Interviewer: The target is the flagellar FliJ protein from an unclassified Geomicrobium.

Target sequence: MTFRFRLEKLLQVKENEANDCQVKYNEAVKKFETVGYELYHWLKQKETTKQKVDQNVVAGTTIAALQEAELMSKRLEKQILIWQHEADVSRQHMVKMKQEWQAANTELKKLEKMKGKNKEREREEQNRLEQLQLDETAVMQYIRAE

Starting minibinder: DDDDDDDEDAEILKVILHILKAIIMRILKKLLKVARIMRNHPDDDDVDDFEEILDKLFDQLAEALKASKEAQKALEQ

A model of the two together, with the target as the first chain:
Amino acid sequence: MTFRFRLEKLLQVKENEANDCQVKYNEAVKKFETVGYELYHWLKQKETTKQKVDQNVVAGTTIAALQEAELMSKRLEKQILIWQHEADVSRQHMVKMKQEWQAANTELKKLEKMKGKNKEREREEQNRLEQLQLDETAVMQYIRAE
Amino acid sequence: DDDDDDDEDAEILKVILHILKAIIMRILKKLLKVARIMRNHPDDDDVDDFEEILDKLFDQLAEALKASKEAQKALEQ
């Protein structure tokens, strides 16, 4: 098998590796979206709950209602802490997957450049051989005219 | 005395936590919008620009999350 066949096989392997890395990166982005929406949901719930409690205090409320609101606030804080951690973990994973995808693309681009150089060298050699054949034909025609 | 200082420190930490959570919500909203655009349009010519924006927003989120964890830990002590 020729050097061209080995290069094409290596190019295909590296192309598949880059595609696999891209899929992993896209999955990491989707995971971050899911976790981020959960964190945003709990942060928004706490904001809304605080606004309702503030309105009820102004309008008048009971001690029992204030105690219930404090329990709700503590539950919301617990959820916010959980999802803050999960958001940070998913962010770190996303950064790692992007770095791996970028590295795979760099390797793929190197091989694509090498393939382009080899294709140009083959075209130049064929042109050289065609010019030699044309020159030989011209010499033969000149000899016959003599 | 010591008790008064502890109460003022705790109230300052609660204010800081409230501000940090608002900042985190704002950063998350922007990140989720950009991430959704990139996921739905992975072949778009503007993907490199969105990735740069995403990287900067991730750095801001990481800083805000770290500050929030530290402030929450200090409040619980």
């Amino acid at each position: 098998m020729t050097f061209r066949f080995r290069l094409e096989k290596l190019l295909q392997v590296k192309e598949n590796e880059a595609n696999d890395c891209q899929v992993k990166y896209n999955e990491a982005v989707k995971k971050f979206e899911t976790v981020g929406y959960e964190l945003y949901h709990w942060l928004k719930q706490k904001e809304t709950t605080k606004q309702k409690v503030d309105q009820n205090v102004v309008a008048g409320t009971t001690i029992a209602a204030l105690q219930e609101a404090e329990l709700m606030s503590k539950r919301l804080e617990k959820q916010i802490l959980i999802w803050q951690h999960e958001a940070d973990v998913s962010r770190q994973h996303m950064v790692k997957m992007k770095q791996e995808w970028q590295a795979a693309n760099t390797e793929l681009k190197k091989l694509e450049k090498m393939k382009g150089k080899n294709k140009e060298r083959e075209r130049e050699e064929q042109n050289r051989l065609e010019q030699l054949q044309l020159d030989e034909t011209a010499v033969m025609q000149y000899i016959r005219a003599e | 005395d010591d008790d008064d200082d502890d109460d003022e420190d705790a109230e300052i930490l609660k204010v800081i936590l409230h501000i940090l959570k608002a900042i985190i919500m704002r950063i998350l909203k922007k990140l989720l919008k950009v991430a959704r655009i990139m996921r739905n349009h992975p072949d778009d010519d503007d993907v490199d620009d969105f990735e740069e924006i995403l990287d900067k927003l991730f750095d801001q989120l990481a800083e805000a999350l770290k500050a929030s964890k530290e402030a929450q830990k200090a409040l619980e002590q």

Designer: All structures and binding effects discussed here are computed rather than measured.

Interviewer: How does I24->S + L28->R affect predicted binding?

Designer: It goes down sharply. In the binder's first helix, L28 rests against target L39, while I24 grazes target L39, L43 and Q84. The candidate has no reliable docked position. Polar and charged groups probably suit this greasy patch poorly, though neither change is isolated.

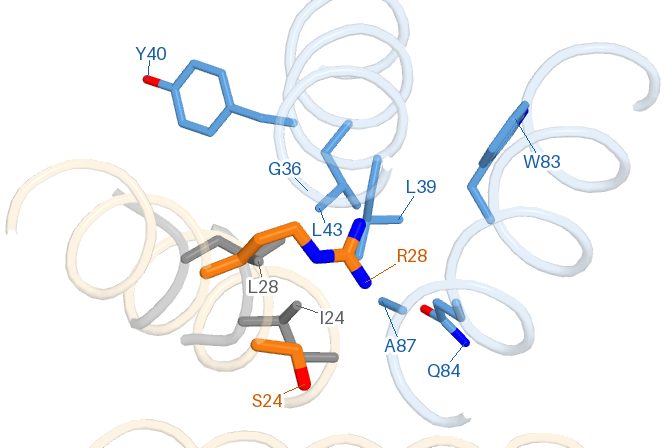
I24->S + L28->R laid onto the earlier pose near target L39, L43 and Q84, with old side chains gray, new ones orange and target residues blue. Each close-up shows one of several predicted models, with close polar atoms joined by dashes; the text counts only contacts that most of the models share.

Interviewer: How does binding shift, if at all, with K21->R + L32->E?

Designer: The prediction shifts downward. Binder K21 lies against target L43 and forms a salt bridge with E77, while binder L32 covers target E33, G36 and Y37. The modelled docking becomes uncertain. Arginine keeps the positive charge, so I suspect the glutamate, placed beside the target's own acidic E33.

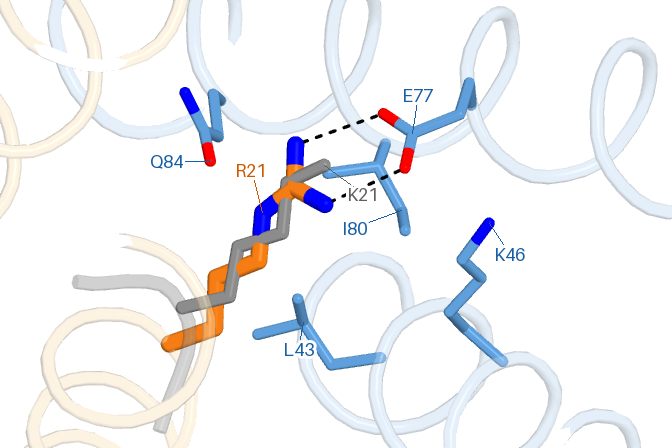
K21->R near target L43, K46 and E77.

Interviewer: True or false: L31->F strengthens predicted binding.

Designer: False; it is expected to weaken. L31, in the first helix, packs against target F32. Two aromatic rings can pair well, but here no clear binding arrangement emerges. The space may favor leucine's smaller, more flexible shape.

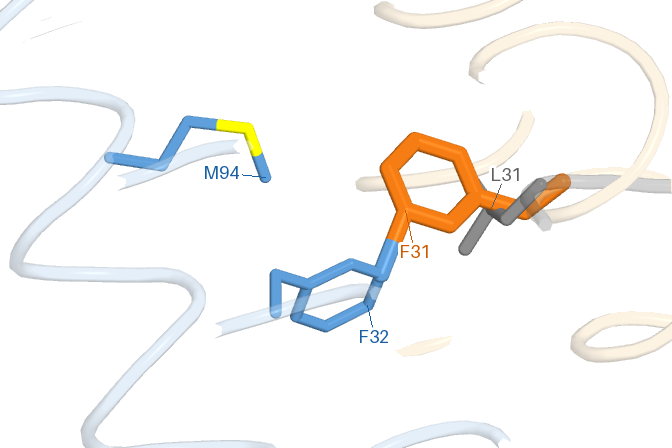
L31->F near target F32 and M94.

Interviewer: Where does L65->V stand relative to the working design?

Designer: Far behind in predicted binding. L65, in the second helix, leans on target Q84, and with valine the complex cannot be placed with confidence. Valine is shorter and less comfortable in a helix, and either property could matter.

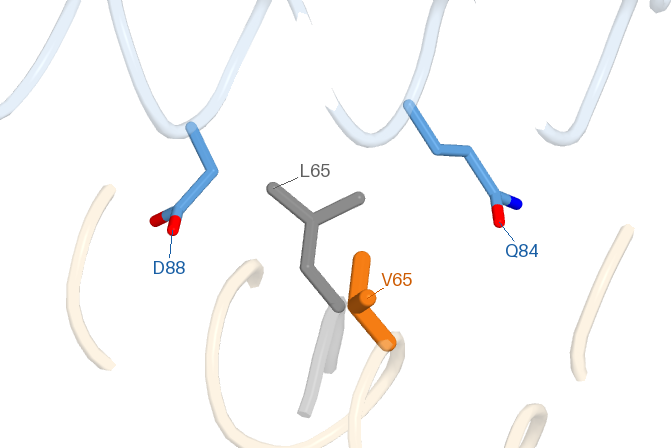
L65->V near target Q84 and D88.

Interviewer: What happens to affinity with M25->Q + A62->E?

Designer: Predicted affinity falls steeply. Binder M25 spreads across target Y40, L43 and K44, and binder A62 sits against target R91. Glutamate might seem a natural partner for that arginine, yet the candidate finds no dependable fit. Lost hydrophobic packing at 25 or crowding at 62 could be responsible.

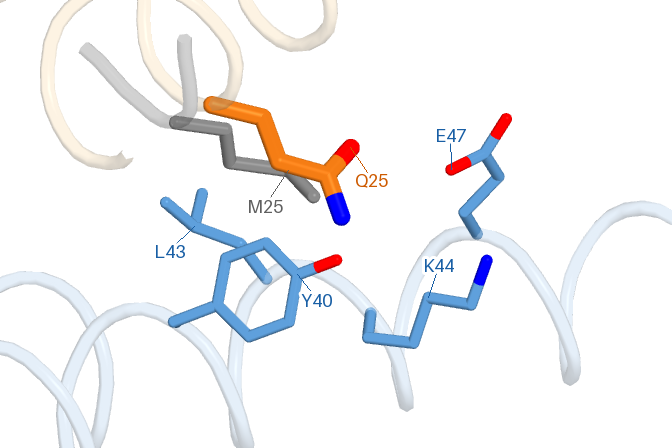
M25->Q near target Y40, L43 and K44.

Interviewer: How is binding affected by Q72->H?

Designer: It goes up in the prediction. Q72, late in the second helix, only brushes target E77. Histidine hydrogen-bonds to E77 and rests its ring on target L81, apparently serving a polar and a nonpolar neighbor at once. This becomes the working design.

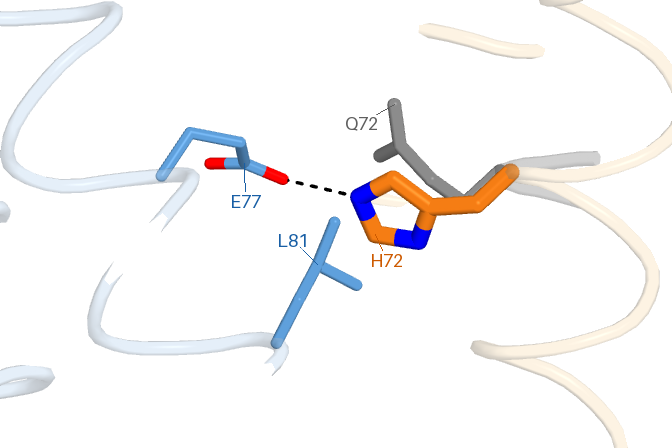
Q72->H near target E77 and L81.

Interviewer: Which way, if any, does L32->N move binding?

Designer: Far downward, as modelled. With binder L32 no longer covering target E33, G36 and Y37, the docking is unresolved. Glycine has no side chain, so G36 probably leaves a hollow that leucine fills and a small polar asparagine cannot.

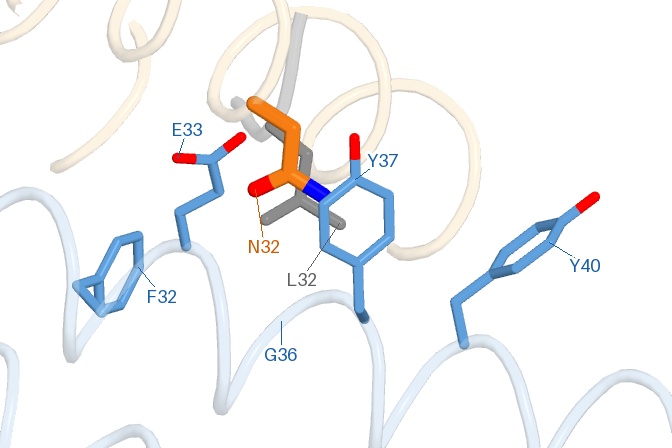
L32->N near target E33, G36 and Y37.

Interviewer: True or false: L32->V + L54->I improves predicted binding.

Designer: False; computed binding gets much weaker. Binder L32 sits over target G36, and L54, in the second helix, meets target M94. Both replacements are hydrophobic, yet no convincing complex forms. Both branch close to the backbone, which suggests that shape matters in at least one of these places.

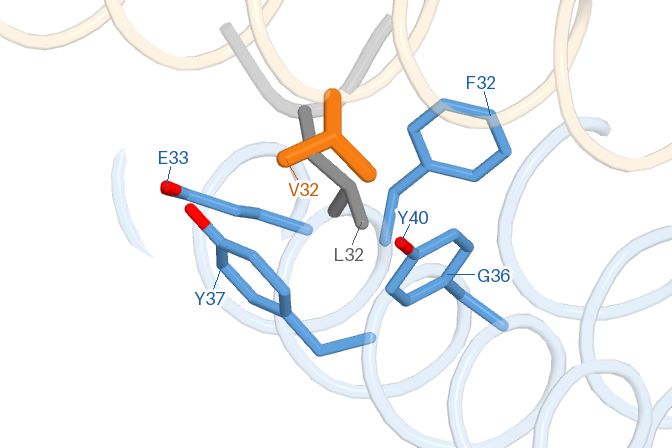
L32->V near target E33, G36 and Y37.

Interviewer: Where does F58->Q + S68->E rank against the working design?

Designer: Behind it in predicted binding. Binder F58 packs against target F32, R91 and M94, whereas glutamine keeps only M94. Binder residue 68 hydrogen-bonds to target Q84 either way. Elsewhere, binder H18 loses target K50, I24 loses target L43, and E51 loses its salt bridge to target K98. Removing the ring is the likelier cause.

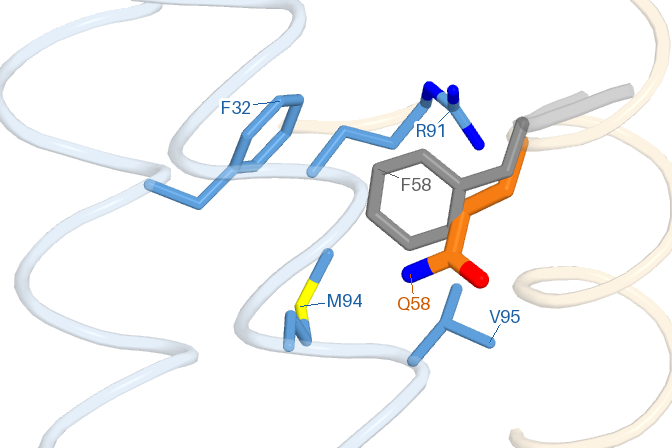
F58->Q near target F32, R91 and M94.

Interviewer: What does K69->P do to affinity?

Designer: Expected affinity plunges. Binder K69 has no lasting contact with the target, so lost contacts do not explain the uncertain docking that follows. Proline cannot donate a backbone hydrogen bond and probably distorts the second helix, which carries nearby L65 and H72.

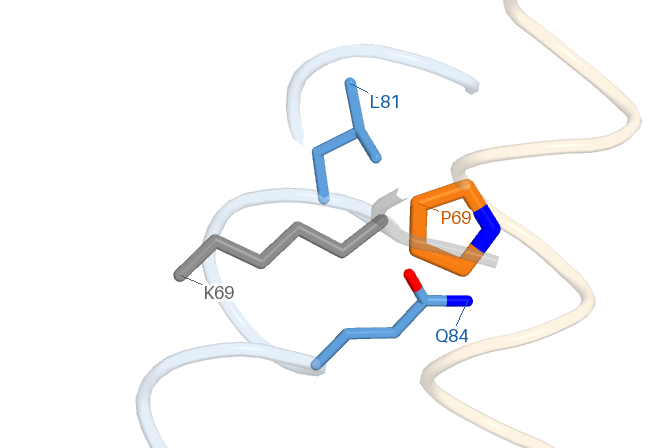
K69->P near target L81 and Q84.

Interviewer: How does binding respond to L32->F + M38->N?

Designer: Predicted binding goes down. Phenylalanine keeps leucine's contacts with target E33, G36 and Y37 and adds target F32. Binder residue 38 trades a faint touch on target Y25 for faint touches on K98 and W101. The whole binder shifts, perhaps to accommodate the ring, though either change could account for the loss.

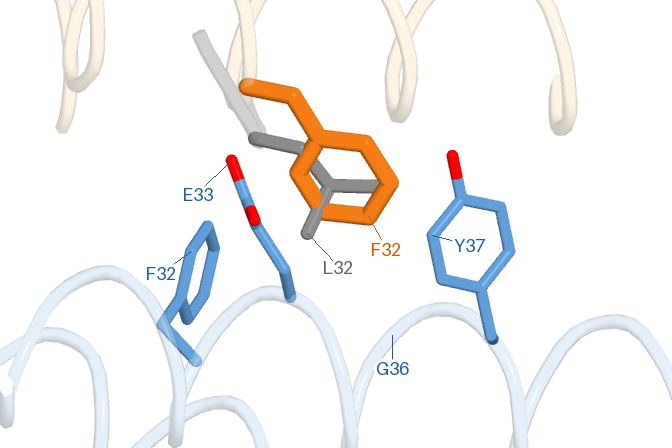
L32->F near target F32, E33, G36 and Y37, with the old binder laid onto the new pose.

Interviewer: Does binding shift with R36->K?

Designer: The prediction hardly moves. Binder R36 hydrogen-bonds to target Y37, while lysine merely skims target E33. That bond seems dispensable, at least while the positive charge remains. The working design keeps arginine.

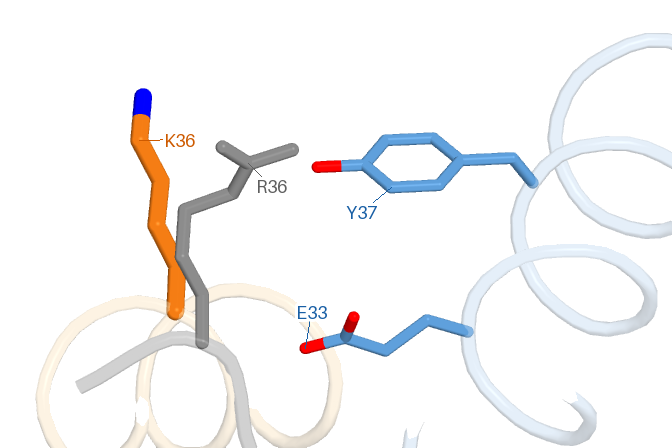
R36->K near target E33 and Y37.

Interviewer: True or false: H18->F + E51->Q strengthens predicted binding.

Designer: True, modelled binding improves greatly. Binder residue 18 packs against target K50 before and after, and phenylalanine may suit the lysine's hydrocarbon stem better. In the second helix, residue 51 gives up its salt bridge with target K98 and hydrogen-bonds to target Y25. Binder L28 also gains contact with target F32. The credit cannot be divided, and both changes join the working design.

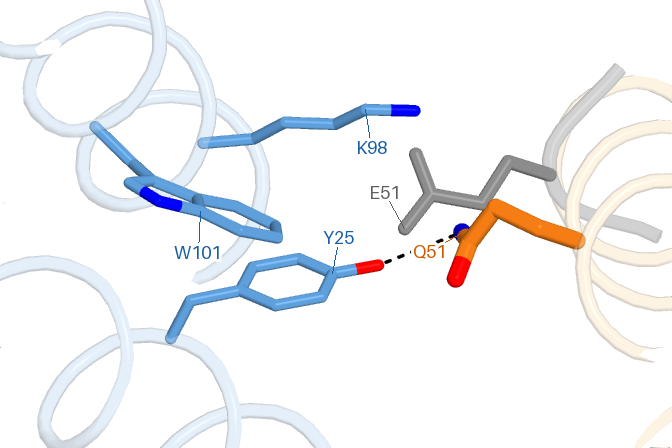
E51->Q near target Y25, K98 and W101.

Interviewer: Where does K21->F + K29->R stand beside the working design?

Designer: Ahead in predicted binding. Binder K21 touches target L43, K46 and I80 and pairs with E77; phenylalanine lies against target E47 instead. Binder R29 packs on target Y40, which lysine scarcely reaches.

The binder also repositions. Its A35 meets target F32, and its loop residue D44 touches target W101 and hydrogen-bonds to N105. Meanwhile, binder F18, M25 and L28 lose target K50, K44 and F32, respectively. The gain may come from the new seating as a whole. Both changes are carried forward.

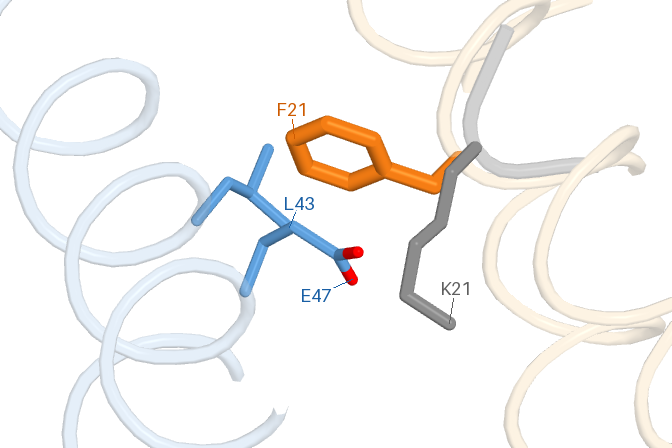
K21->F near target L43 and E47, with the old binder laid onto the new pose.

Interviewer: What happens to affinity when M25->I + L31->F is introduced?

Designer: Computed affinity falls a long way. Binder M25 normally lies on target Y40 and L43, and binder L31 on target F32, but this candidate has no trustworthy placement. L31->F is already unfavorable alone in the starting design, so isoleucine's share is unclear.

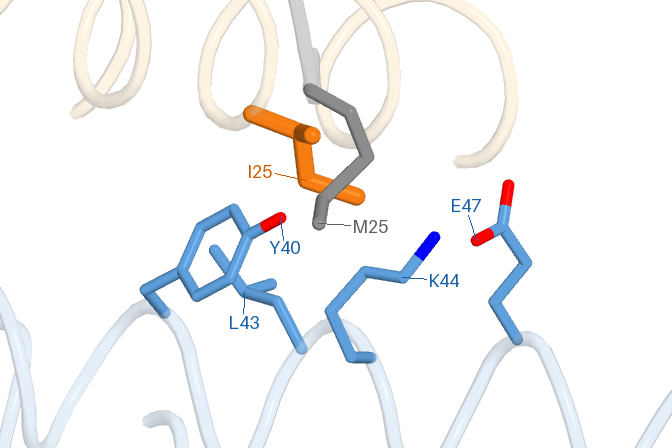
M25->I near target Y40, L43 and K44.

Interviewer: How is binding affected by L54->M + D55->M?

Designer: It drops heavily in the prediction. Binder L54 now packs against target F32, R91 and M94, and methionine retains only M94. Binder D55 exchanges a salt bridge with target R91 for contact with V95. Binder F21 gains target L43 and K46, and M25 regains K44, but binder D44 loses target W101 and N105, and V47 loses Y25. The losses around the loop and second helix seem to outweigh the gains along the first.

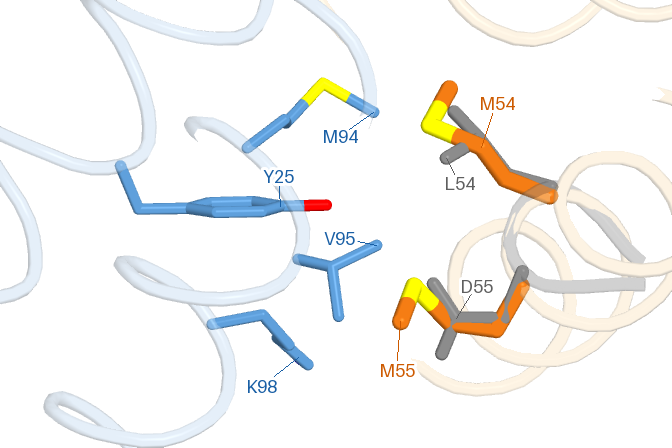
L54->M + D55->M near target M94, V95 and K98, with the old binder laid onto the new pose.

Interviewer: How does binding shift, if at all, with F58->Y?

Designer: Predicted binding stays about level. Either ring packs against target F32, A87, D88 and R91. Tyrosine adds a hydrogen bond to the backbone of D88, which may only repay the cost of taking its hydroxyl out of water. Phenylalanine stays.

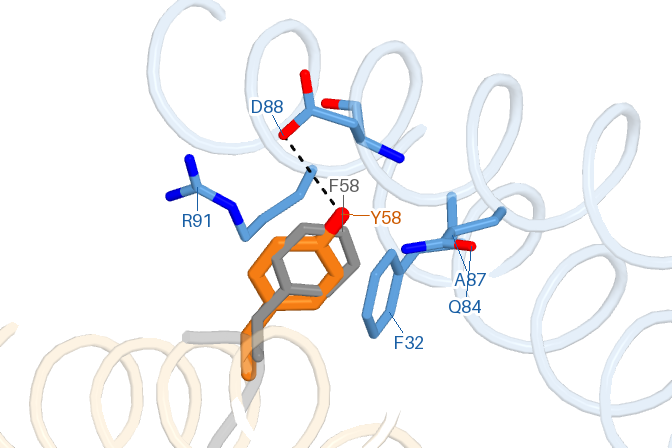
F58->Y near target F32, A87, D88 and R91.

Interviewer: True or false: L31->F + L65->M strengthens predicted binding.

Designer: False; it is expected to be far weaker. The changes replace the binder leucines facing target F32 and Q84, and the docking becomes doubtful. Every candidate carrying L31->F fares poorly, so methionine at 65 cannot be judged separately.

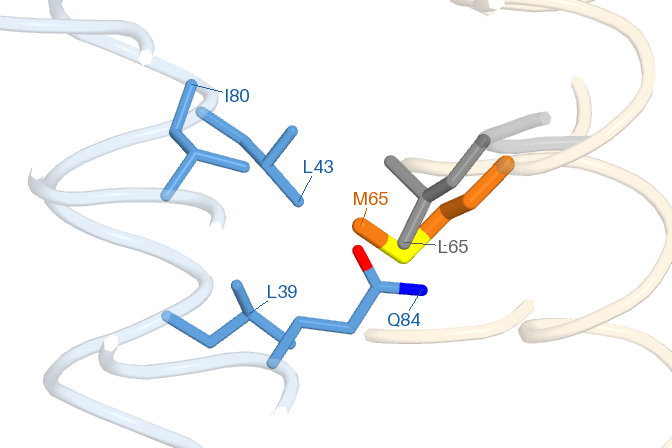
L65->M near target L39, L43 and Q84.

Interviewer: Which design comes out best overall?

Designer: The one carrying H18->F + K21->F + K29->R + E51->Q + Q72->H. It has a confidently modelled interface and far better predicted binding than the start.

Its sequence: DDDDDDDEDAEILKVILFILFAIIMRILRKLLKVARIMRNHPDDDDVDDFQEILDKLFDQLAEALKASKEAHKALEQ

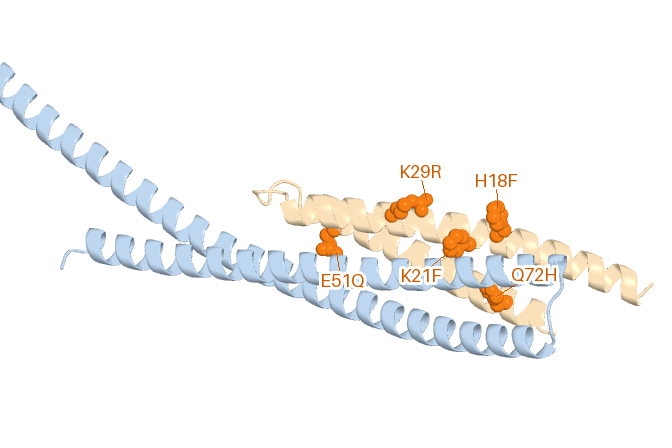
The whole final complex, with the target pale blue, the binder pale orange and side chains that differ from the start as orange spheres.

Interviewer: What does this target want from a binder?

Designer: The predictions favor a hydrophobic core of the right shape. On the first helix, that means leucine at 31 against target F32 and at 32 over G36, with I24, M25 and L28 covering target L39, Y40 and L43. On the second, it means L54 and an aromatic ring at 58 against target F32 and R91, plus leucine at 65 against target Q84.

Around that core, the best design pairs binder R36 and R39 with target E33, D55 with target R91, and D48 with target K98, while binder D44 reaches target W101 and N105. The predictions also favor F18 together with Q51, F21 together with R29, and histidine at 72, although F18 and H72 show no steady target contact in the final pose.

They argue against polar replacements in the core, phenylalanine at 31, valine at 65 and proline within the second helix. Even swapping one hydrophobic side chain for another can be costly, and an extra hydrogen bond does not guarantee stronger predicted binding.